# Nanobody mutations at the interface with a YdeI/OmpD-associated protein

The target is an actinomycete protein of the bacteriocin-protection, YdeI/OmpD-associated family.

Target sequence: MTDVSTPDVGTFAPRTTADWRDWLARNGRSEKEIWLIIHHKDSGTPSPRYHEAIEQALCFGWIDGLHRKHDADSSRLRFTPATRAARGAG

Starting nanobody, numbered sequentially along the chain: QVQLQESGGGLVQAGGSLRLSCAASGSISGFSRMDWDRQAPGKQRELVATILSSYGTYYADSVKGRFTISRDNAKNTVYLQMNSLKPEDTAVYYCNARRYREGEPDEDYWGQGTQVTVSS

Co-folded model of the target and the binder:
Amino acid sequence: MTDVSTPDVGTFAPRTTADWRDWLARNGRSEKEIWLIIHHKDSGTPSPRYHEAIEQALCFGWIDGLHRKHDADSSRLRFTPATRAARGAG
Amino acid sequence: QVQLQESGGGLVQAGGSLRLSCAASGSISGFSRMDWDRQAPGKQRELVATILSSYGTYYADSVKGRFTISRDNAKNTVYLQMNSLKPEDTAVYYCNARRYREGEPDEDYWGQGTQVTVSS
């Protein structure tokens, strides 16, 4: 699988919630962000559900921010440490 | 679509308590994340606390052990219980609600804020 979407920012496509948790445990204290690839429920590709992903991230002090389309069957979600999350007013 | 209205701010002496409320004009049970943010004079807005629809929570280090976020889906309201208040907690406090659905645009709603002033 060729990753052509993030020349400046890393992506990660976990197959399970455990894969995401493992990434957070290894990298959550040193990395500043990651774009998490979540495959939609009906895509046929194993992936954490969004709610599972954000719950795990909070355990490590990370939260989601921008959500974007990745392809027809997946989204990419920007996760950062909560202390570095961009905050805006609407 | 959804409107958020904060209340419960005011003037309080250091060591005191306040409870902020954020009332939504519609159901909050579908929002994946609700936040309290604050902005002190001359500073950037910062995240204070988060509560997920699954009731998982996050707190900024500066407020851990003193503040508690909670939600009441039946009343469509999120609360911030603020205890042991300090002058550095003085800020405008904002409520934010976010909803993510696969294949749909993000929804992100903000209230207009409520002032909290803590005197020494």
């Amino acid at each position: 699988m060729t990753d052509v979407s993030t020349p400046d920012v890393g992506t990660f496509a976990p197959r399970t919630t455990a894969d995401w948790r493992d990434w957070l445990a290894r990298n959550g204290r040193s990395e500043k962000e990651i774009w998490l690839i979540i495959h939609h429920k009906d895509s046929g590709t194993p992936s954490p559900r969004y709610h599972e992903a954000i719950e795990q991230a909070l355990c490590f002090g990370w939260i989601d921010g921008l959500h974007r389309k990745h392809d027809a069957d997946s989204s990419r979600l920007r996760f950062t440490p909560a202390t570095r999350a961009a905050r805006g007013a609407g | 679509q959804v409107q958020l209205q904060e209340s419960g701010g005011g003037l309080v002496q250091a060591g005191g308590s306040l409870r902020l409320s954020c009332a939504a004009s519609g159901s909050i049970s579908g929002f994946s994340r609700m936040d309290w943010d604050r902005q002190a004079p001359g500073k950037q807005r910062e995240l204070v606390a988060t509560i997920l629809s699954s009731y998982g929570t996050y707190y900024a280090d500066s407020v851990k052990g003193r503040f508690t976020i909670s939600r009441d889906n039946a009343k469509n309201t999120v609360y911030l219980q603020m205890n042991s208040l300090k002058p550095e907690d003085t800020a405008v406090y904002y409520c934010n609600a976010r909803r993510y659905r696969e294949g749909e645009p993000d929804e992100d709603y903000w209230g207009q804020g409520t002032q909290v002033t803590v005197s020494s």

All structures and binding effects described here are computational predictions, not measurements.

## CDR3 and the target's strand residues

Step 1 introduces R98I into the starting nanobody, the initial working design. Arg98, in CDR3, hydrogen-bonds to the backbone of Gly65 in a target strand. Computed binding goes down sharply, and the mutation is dropped. The variant cannot be placed reliably on the target, which suggests that the long polar side chain provides an anchor that isoleucine cannot.

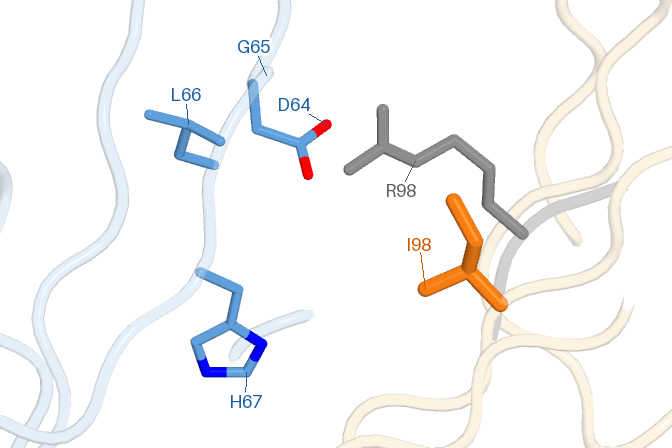
R98I near target Asp64, Gly65 and His67, with the old side chain in gray, the new one in orange and target residues in blue. Dashes in these pictures mark polar contacts in a single prediction; the description keeps to bonds found in a majority of the models.

Step 2 makes E102L+D106E in CDR3. Glu102 rests against target His40, hydrogen-bonds to the Lys41 backbone and forms a salt bridge with Arg49, while Asp106 hydrogen-bonds to the backbone and side chain of target His67. The pair underperforms in silico and is set aside. Leu102 retains only His40. Glu106 still binds the His67 backbone, touches Leu66 and pairs with Arg68. The new salt bridge may not repay the lost polar contacts, although the mutations cannot be judged separately.

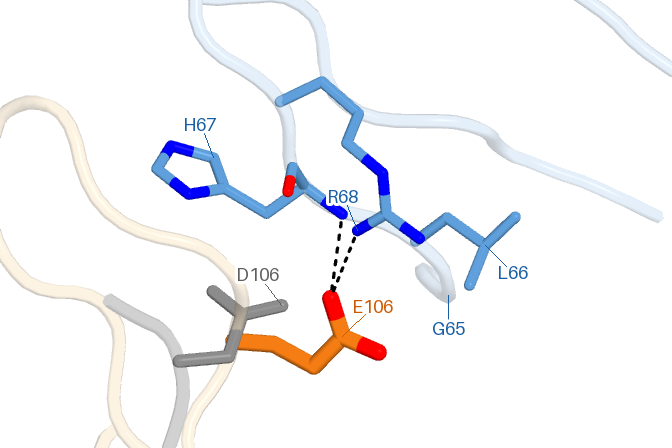
D106E beside target Leu66, His67 and Arg68.

Step 3 changes the same His67-binding aspartate alone, with D106Y. Computed binding is essentially unchanged, so Asp106 stays. Tyrosine lies against target His67 without the hydrogen bonds, and binder Arg98 now sits near the like-charged target Arg87. An acidic side chain appears dispensable at position 106.

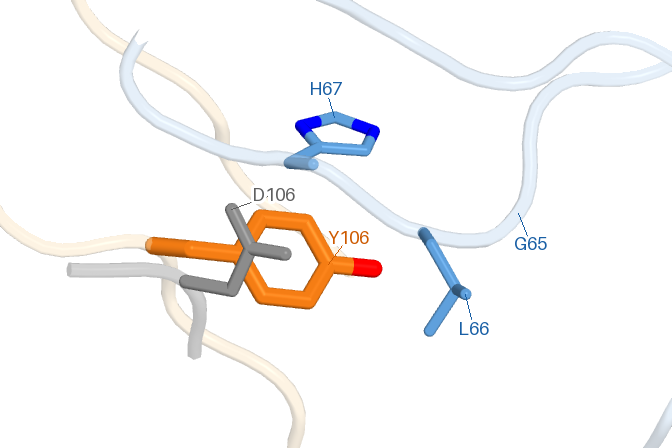
D106Y beside target Gly65, Leu66 and His67.

## The CDR loops around the Tyr50 helix and Arg87

Step 4 combines S32N+N96I. Ser32, in CDR1, lies against Tyr50 of a target helix, and Asn96, in CDR3, grazes target Arg87. The combination is predicted to diminish binding greatly and is not kept. Asn32 preserves the Tyr50 contact, but Ile96 has no stable partner. Binder Asp37 also loses its salt bridge to Arg87, and binder Tyr58 leaves target Gly61. A disturbance around Arg87 is a plausible cause.

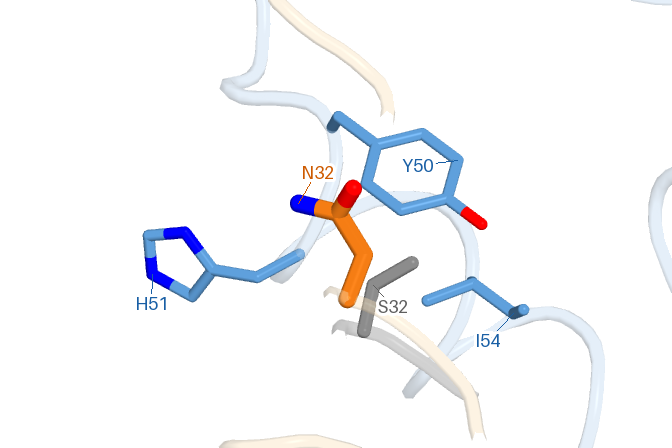
S32N next to target Tyr50, His51 and Ile54.

Step 5, S32W, replaces the serine beside target Tyr50 with tryptophan. The variant underperforms in silico by a wide margin and is discarded. The indole reaches Tyr50, His51 and Ile54, and binder Glu102 gains packing with Lys41, yet binder Tyr58 and Trp110 lose target Gly61 and Gly88, respectively. The bulky ring probably hinders the seating of the rest of the nanobody.

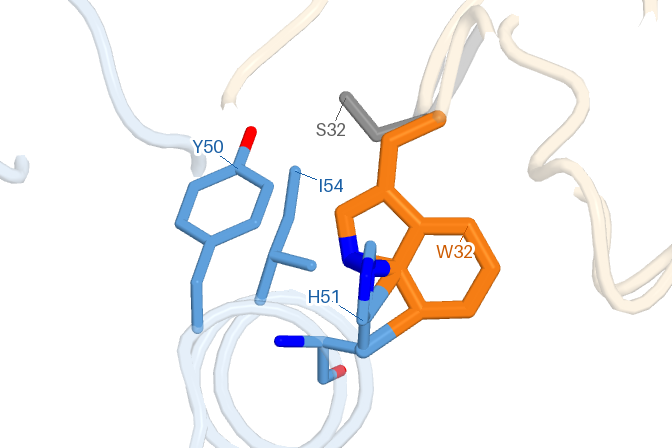
S32W next to target Tyr50, His51 and Ile54.

Step 6 is T57V, at a CDR2 threonine with no persistent target contact. Computed binding holds level, and the working design remains the same. Valine only brushes target Leu58, while binder Asp37 gains packing against Arg87. Exchanging a hydroxyl for a methyl group likely matters little at such a peripheral site.

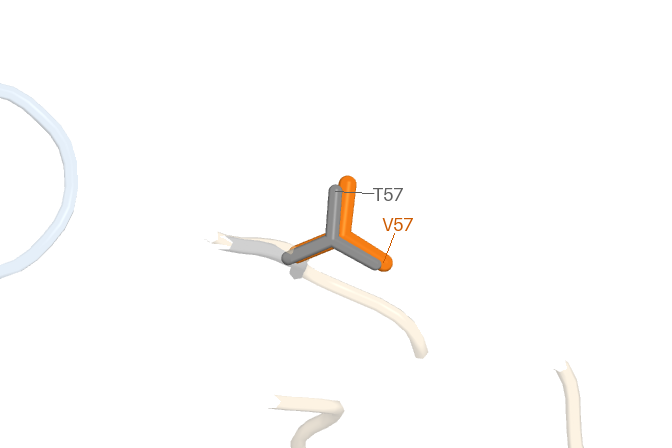
T57V, with no target residue near enough to be drawn.

Step 7 makes D35I+S54V. Asp35, in CDR1, forms a salt bridge with target Arg87, and Ser54, in CDR2, grazes target Glu55. The pair performs about as well as the working design in silico and is not adopted. Ile35 makes no lasting contact, while Val54 meets target His51. Binder Leu47 trades Arg87 for Ile63 and Ala82, and binder Arg33 gains Ile54 and no longer lies near Arg87. Added packing and reduced repulsion may offset the missing salt bridge.

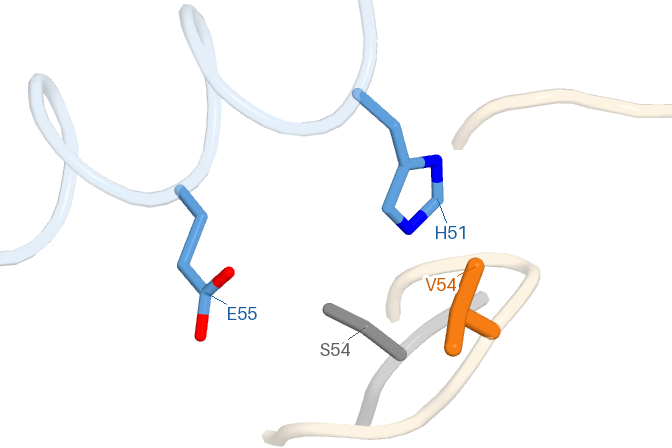
S54V near target His51 and Glu55.

Step 8 tests S32N alone at the serine touching target Tyr50. No appreciable change in binding is predicted, and Ser32 is retained. Asparagine keeps the same contact, so a modest polar side chain seems to fit. The loss in step 4 therefore points to N96I, either by itself or in combination with S32N.

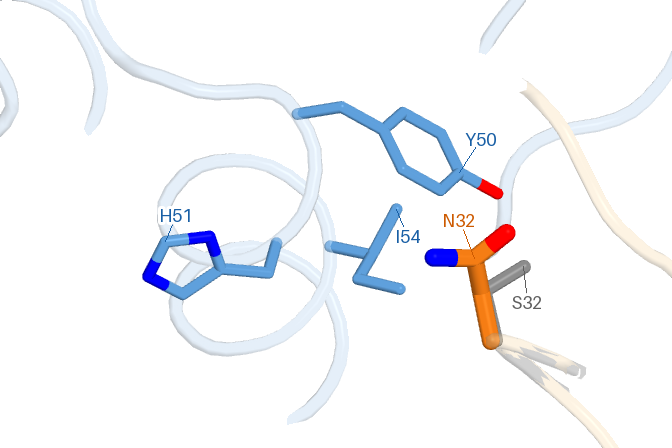
The single mutation S32N beside target Tyr50, His51 and Ile54.

## Binder contacts between the helix and the strands

Step 9 introduces Y100S in CDR3. Tyr100 nestles against target Tyr50, His67 and Leu77 and hydrogen-bonds to Ser75. Computed binding goes down steeply, so the tyrosine stays. No dependable binding geometry emerges for the variant. Serine keeps a hydroxyl but presumably lacks the reach and aromatic surface to connect the helix with the strands.

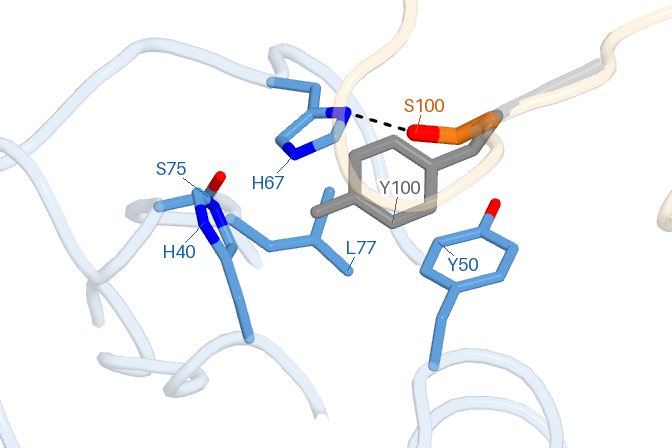
Y100S among target His40, Tyr50, His67, Ser75 and Leu77.

Step 10 is R33I in CDR1. Arg33 lies along target Ile63 and engages Asp64 through both a salt bridge and a backbone hydrogen bond, although it is also close to the positive Arg87. The mutation is predicted to diminish binding severely and is dropped. Ile33 touches Ile54 instead, and the nanobody shifts. Some new contacts form, but binder Ser32 loses Tyr50, and binder Asp37 and Arg45 lose their interactions with Arg87. Anchoring to Asp64 apparently outweighs any repulsion the arginine brings.

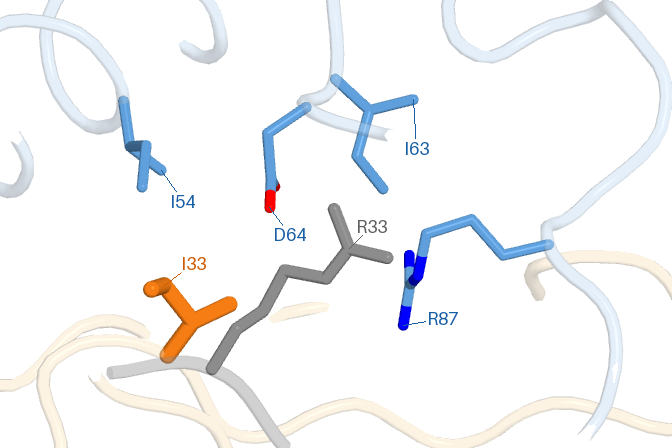
R33I among target Ile54, Ile63, Asp64 and Arg87.

## CDR2 and the surface around target Leu58

Step 11 makes Y58S in CDR2, where binder Tyr58 covers target Leu58, Gly61 and Ala82. Computed binding goes down, and the mutation is left behind. Serine touches only Leu58, and framework Trp110 loses target Gly88. This largely nonpolar patch probably needs a broader side chain to bury it.

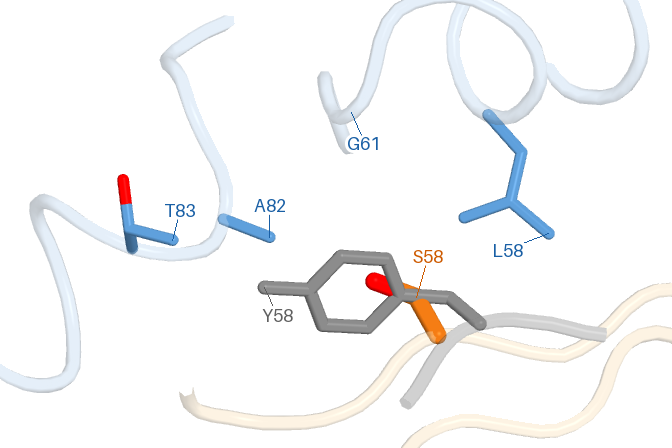
Y58S facing target Leu58, Gly61, Ala82 and Thr83.

Step 12 combines L52M+Y58D, changing that tyrosine together with CDR2 Leu52, which sits against Ile54, Glu55 and Leu58 of the target helix. The variant underperforms badly in silico and is not kept. Its position on the target is too uncertain to assign contacts. Replacing the ring with a charge beside a nonpolar patch is a likely liability, but methionine may contribute as well.

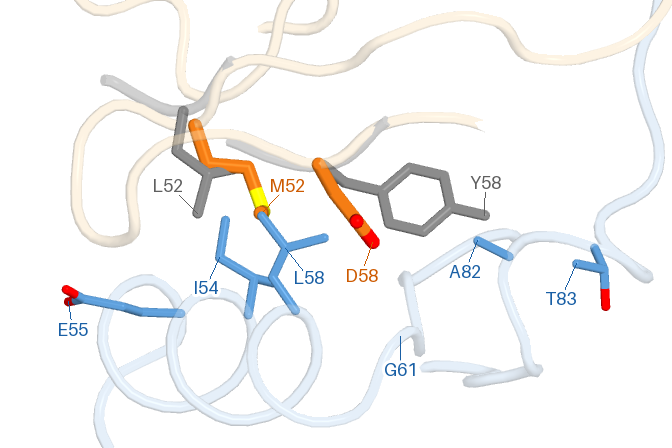
L52M+Y58D laid onto the working design's pose, near target Ile54, Glu55, Leu58 and Ala82.

Step 13, L52W, changes only the leucine that contacts target Ile54, Glu55 and Leu58. A large drop in binding is predicted, and Leu52 remains. The modelling yields no trustworthy arrangement of the complex. Tryptophan may simply be too large for the space against the helix.

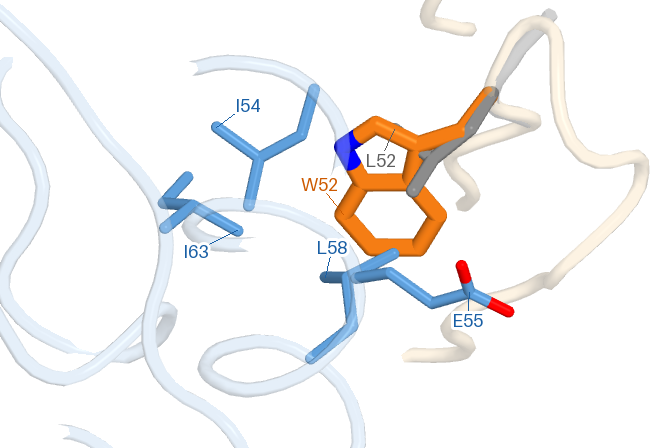
L52W laid onto the working design's pose, near target Ile54, Glu55, Leu58 and Ile63.

Step 14 is Y58W, again at the tyrosine over target Leu58, Gly61 and Ala82. Computed binding goes up, and this variant becomes the working design. Trp58 keeps Leu58 and Ala82 and reaches Thr83 in place of Gly61. Binder Thr50 also gains packing with target Leu58, as does binder Asp37 with Arg87. The larger ring likely covers the patch more fully, consistent with the decline seen for serine.

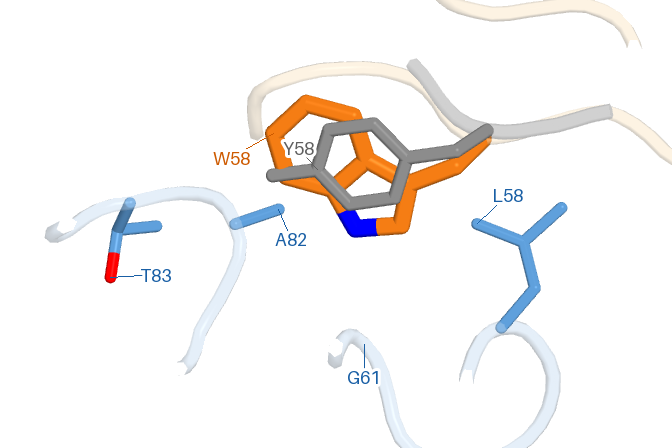
Y58W facing target Leu58, Gly61, Ala82 and Thr83.

## The helix face and the His67 region

Step 15 adds S32L to the Y58W design, at the serine next to target Tyr50. The mutation is predicted to diminish binding and is discarded. Leucine contacts Tyr50 and His51, while binder Tyr100 gives up its hydrogen bond to Ser75 for contacts with Ile54 and Asp64. Together with the asparagine and tryptophan results, this suggests that position 32 accepts compact polar residues more readily than hydrophobic bulk.

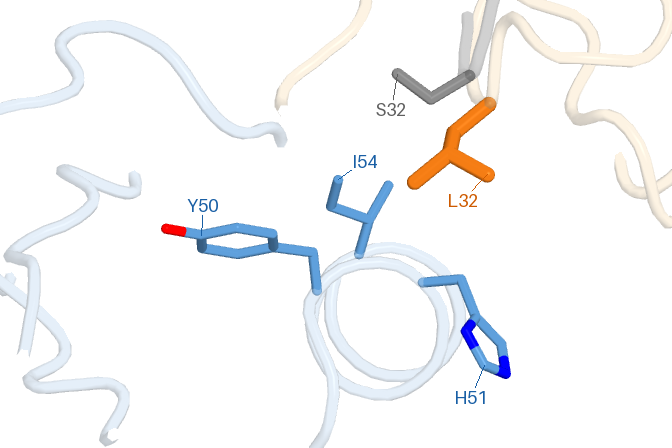
S32L next to target Tyr50, His51 and Ile54.

Step 16 makes G56R+D106S. Gly56, in CDR2, is only marginally in contact with target Leu58, and Asp106 hydrogen-bonds to target His67. The pair outperforms the working design in silico, and both mutations are carried forward. Arg56 extends along target Glu55, Leu58 and Cys59 and forms a salt bridge with Glu55. Ser106 still hydrogen-bonds to His67, now partly through its own backbone, and the backbone of binder Glu104 joins in. Binder Leu52 loses Glu55, and binder Tyr100 loses its bond to Ser75. The new helix contacts offer an attractive explanation, but neither mutation is tested alone.

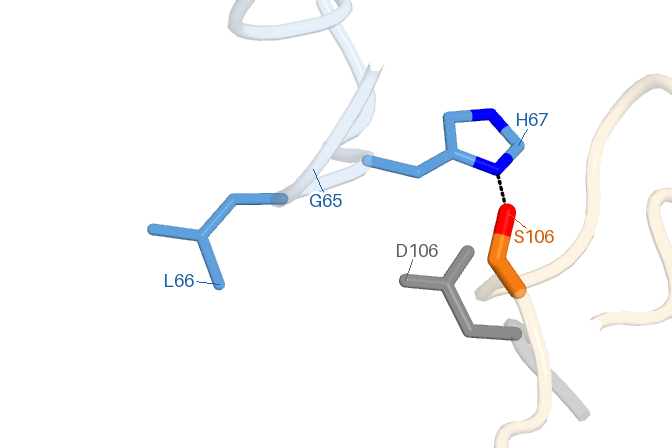
D106S beside target Gly65, Leu66 and His67.

Step 17 introduces R101V at a CDR3 arginine that only skims target His67. Computed binding is about the same, and Arg101 is retained. Valine makes an equally faint contact, so this side chain probably contributes little to the interface.

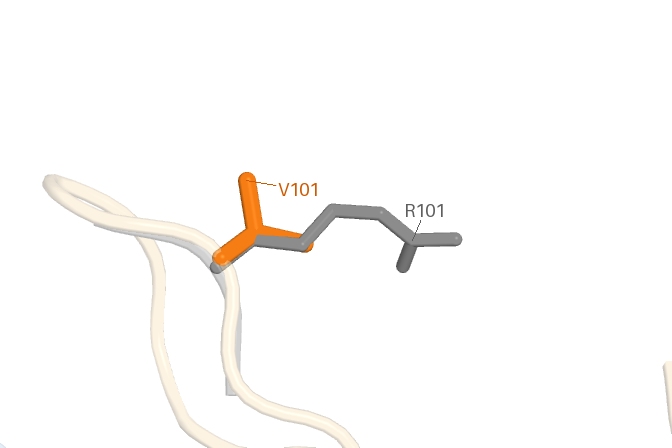
R101V, with no target residue close enough to appear.

Step 18 combines T50Q+L52S in CDR2. Binder Thr50 touches target Leu58, and binder Leu52 rests on target Ile54 and Leu58. The variant underperforms in silico and is not adopted. Gln50 keeps Leu58, whereas Ser52 exchanges the nonpolar packing for a hydrogen bond to Glu55. Binder Arg33 and Tyr100 pick up Ile54, but Arg33 loses Ile63 and binder Ser32 loses Tyr50. The missing leucine is a plausible cause, though T50Q may share responsibility.

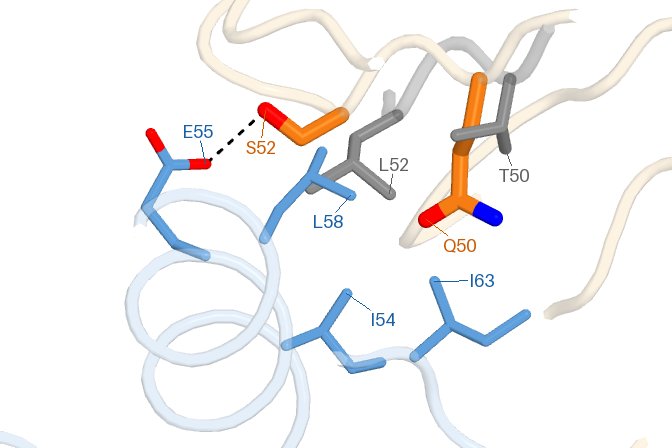
T50Q+L52S near target Ile54, Glu55, Leu58 and Ile63.

## The resulting design and the target's preferences

The best design overall carries G56R+Y58W+D106S. Its computed binding is far stronger than that of the starting nanobody, and its interface is modelled with confidence.

Final sequence: QVQLQESGGGLVQAGGSLRLSCAASGSISGFSRMDWDRQAPGKQRELVATILSSYRTWYADSVKGRFTISRDNAKNTVYLQMNSLKPEDTAVYYCNARRYREGEPSEDYWGQGTQVTVSS

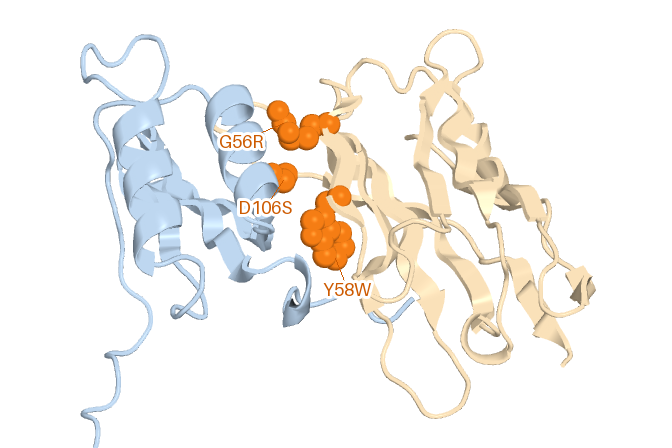
The whole final complex, with the target in pale blue, the binder in pale orange and side chains that differ from the start as orange spheres.

The predictions favor long, positively charged side chains at binder positions 33 and 98, both of which pair with target Asp64 in the final model, with Arg98 also binding the Gly65 backbone. They favor an aromatic ring at position 100, between target Tyr50, His67 and Leu77, and a broad one at position 58, where tryptophan covers target Leu58, Ala82 and Thr83. Against the helix, position 52 appears to suit a medium-sized aliphatic residue such as leucine, and position 32 a compact polar one.

Arginine at binder position 56, opposite target Glu55, and serine at 106, beside target His67, are supported as a pair. Keeping binder Glu102 near target Arg49, and binder Asn96 and Asp37 near target Arg87, is prudent, although the evidence comes from combined mutations. Binder positions 57 and 101 tolerate valine with no predicted gain.

The predictions argue against isoleucine in place of either anchoring arginine, serine in place of the aromatics at 58 or 100, hydrophobic bulk at 32 and tryptophan at 52. Among the positions tested, a larger ring is predicted to help only at binder position 58.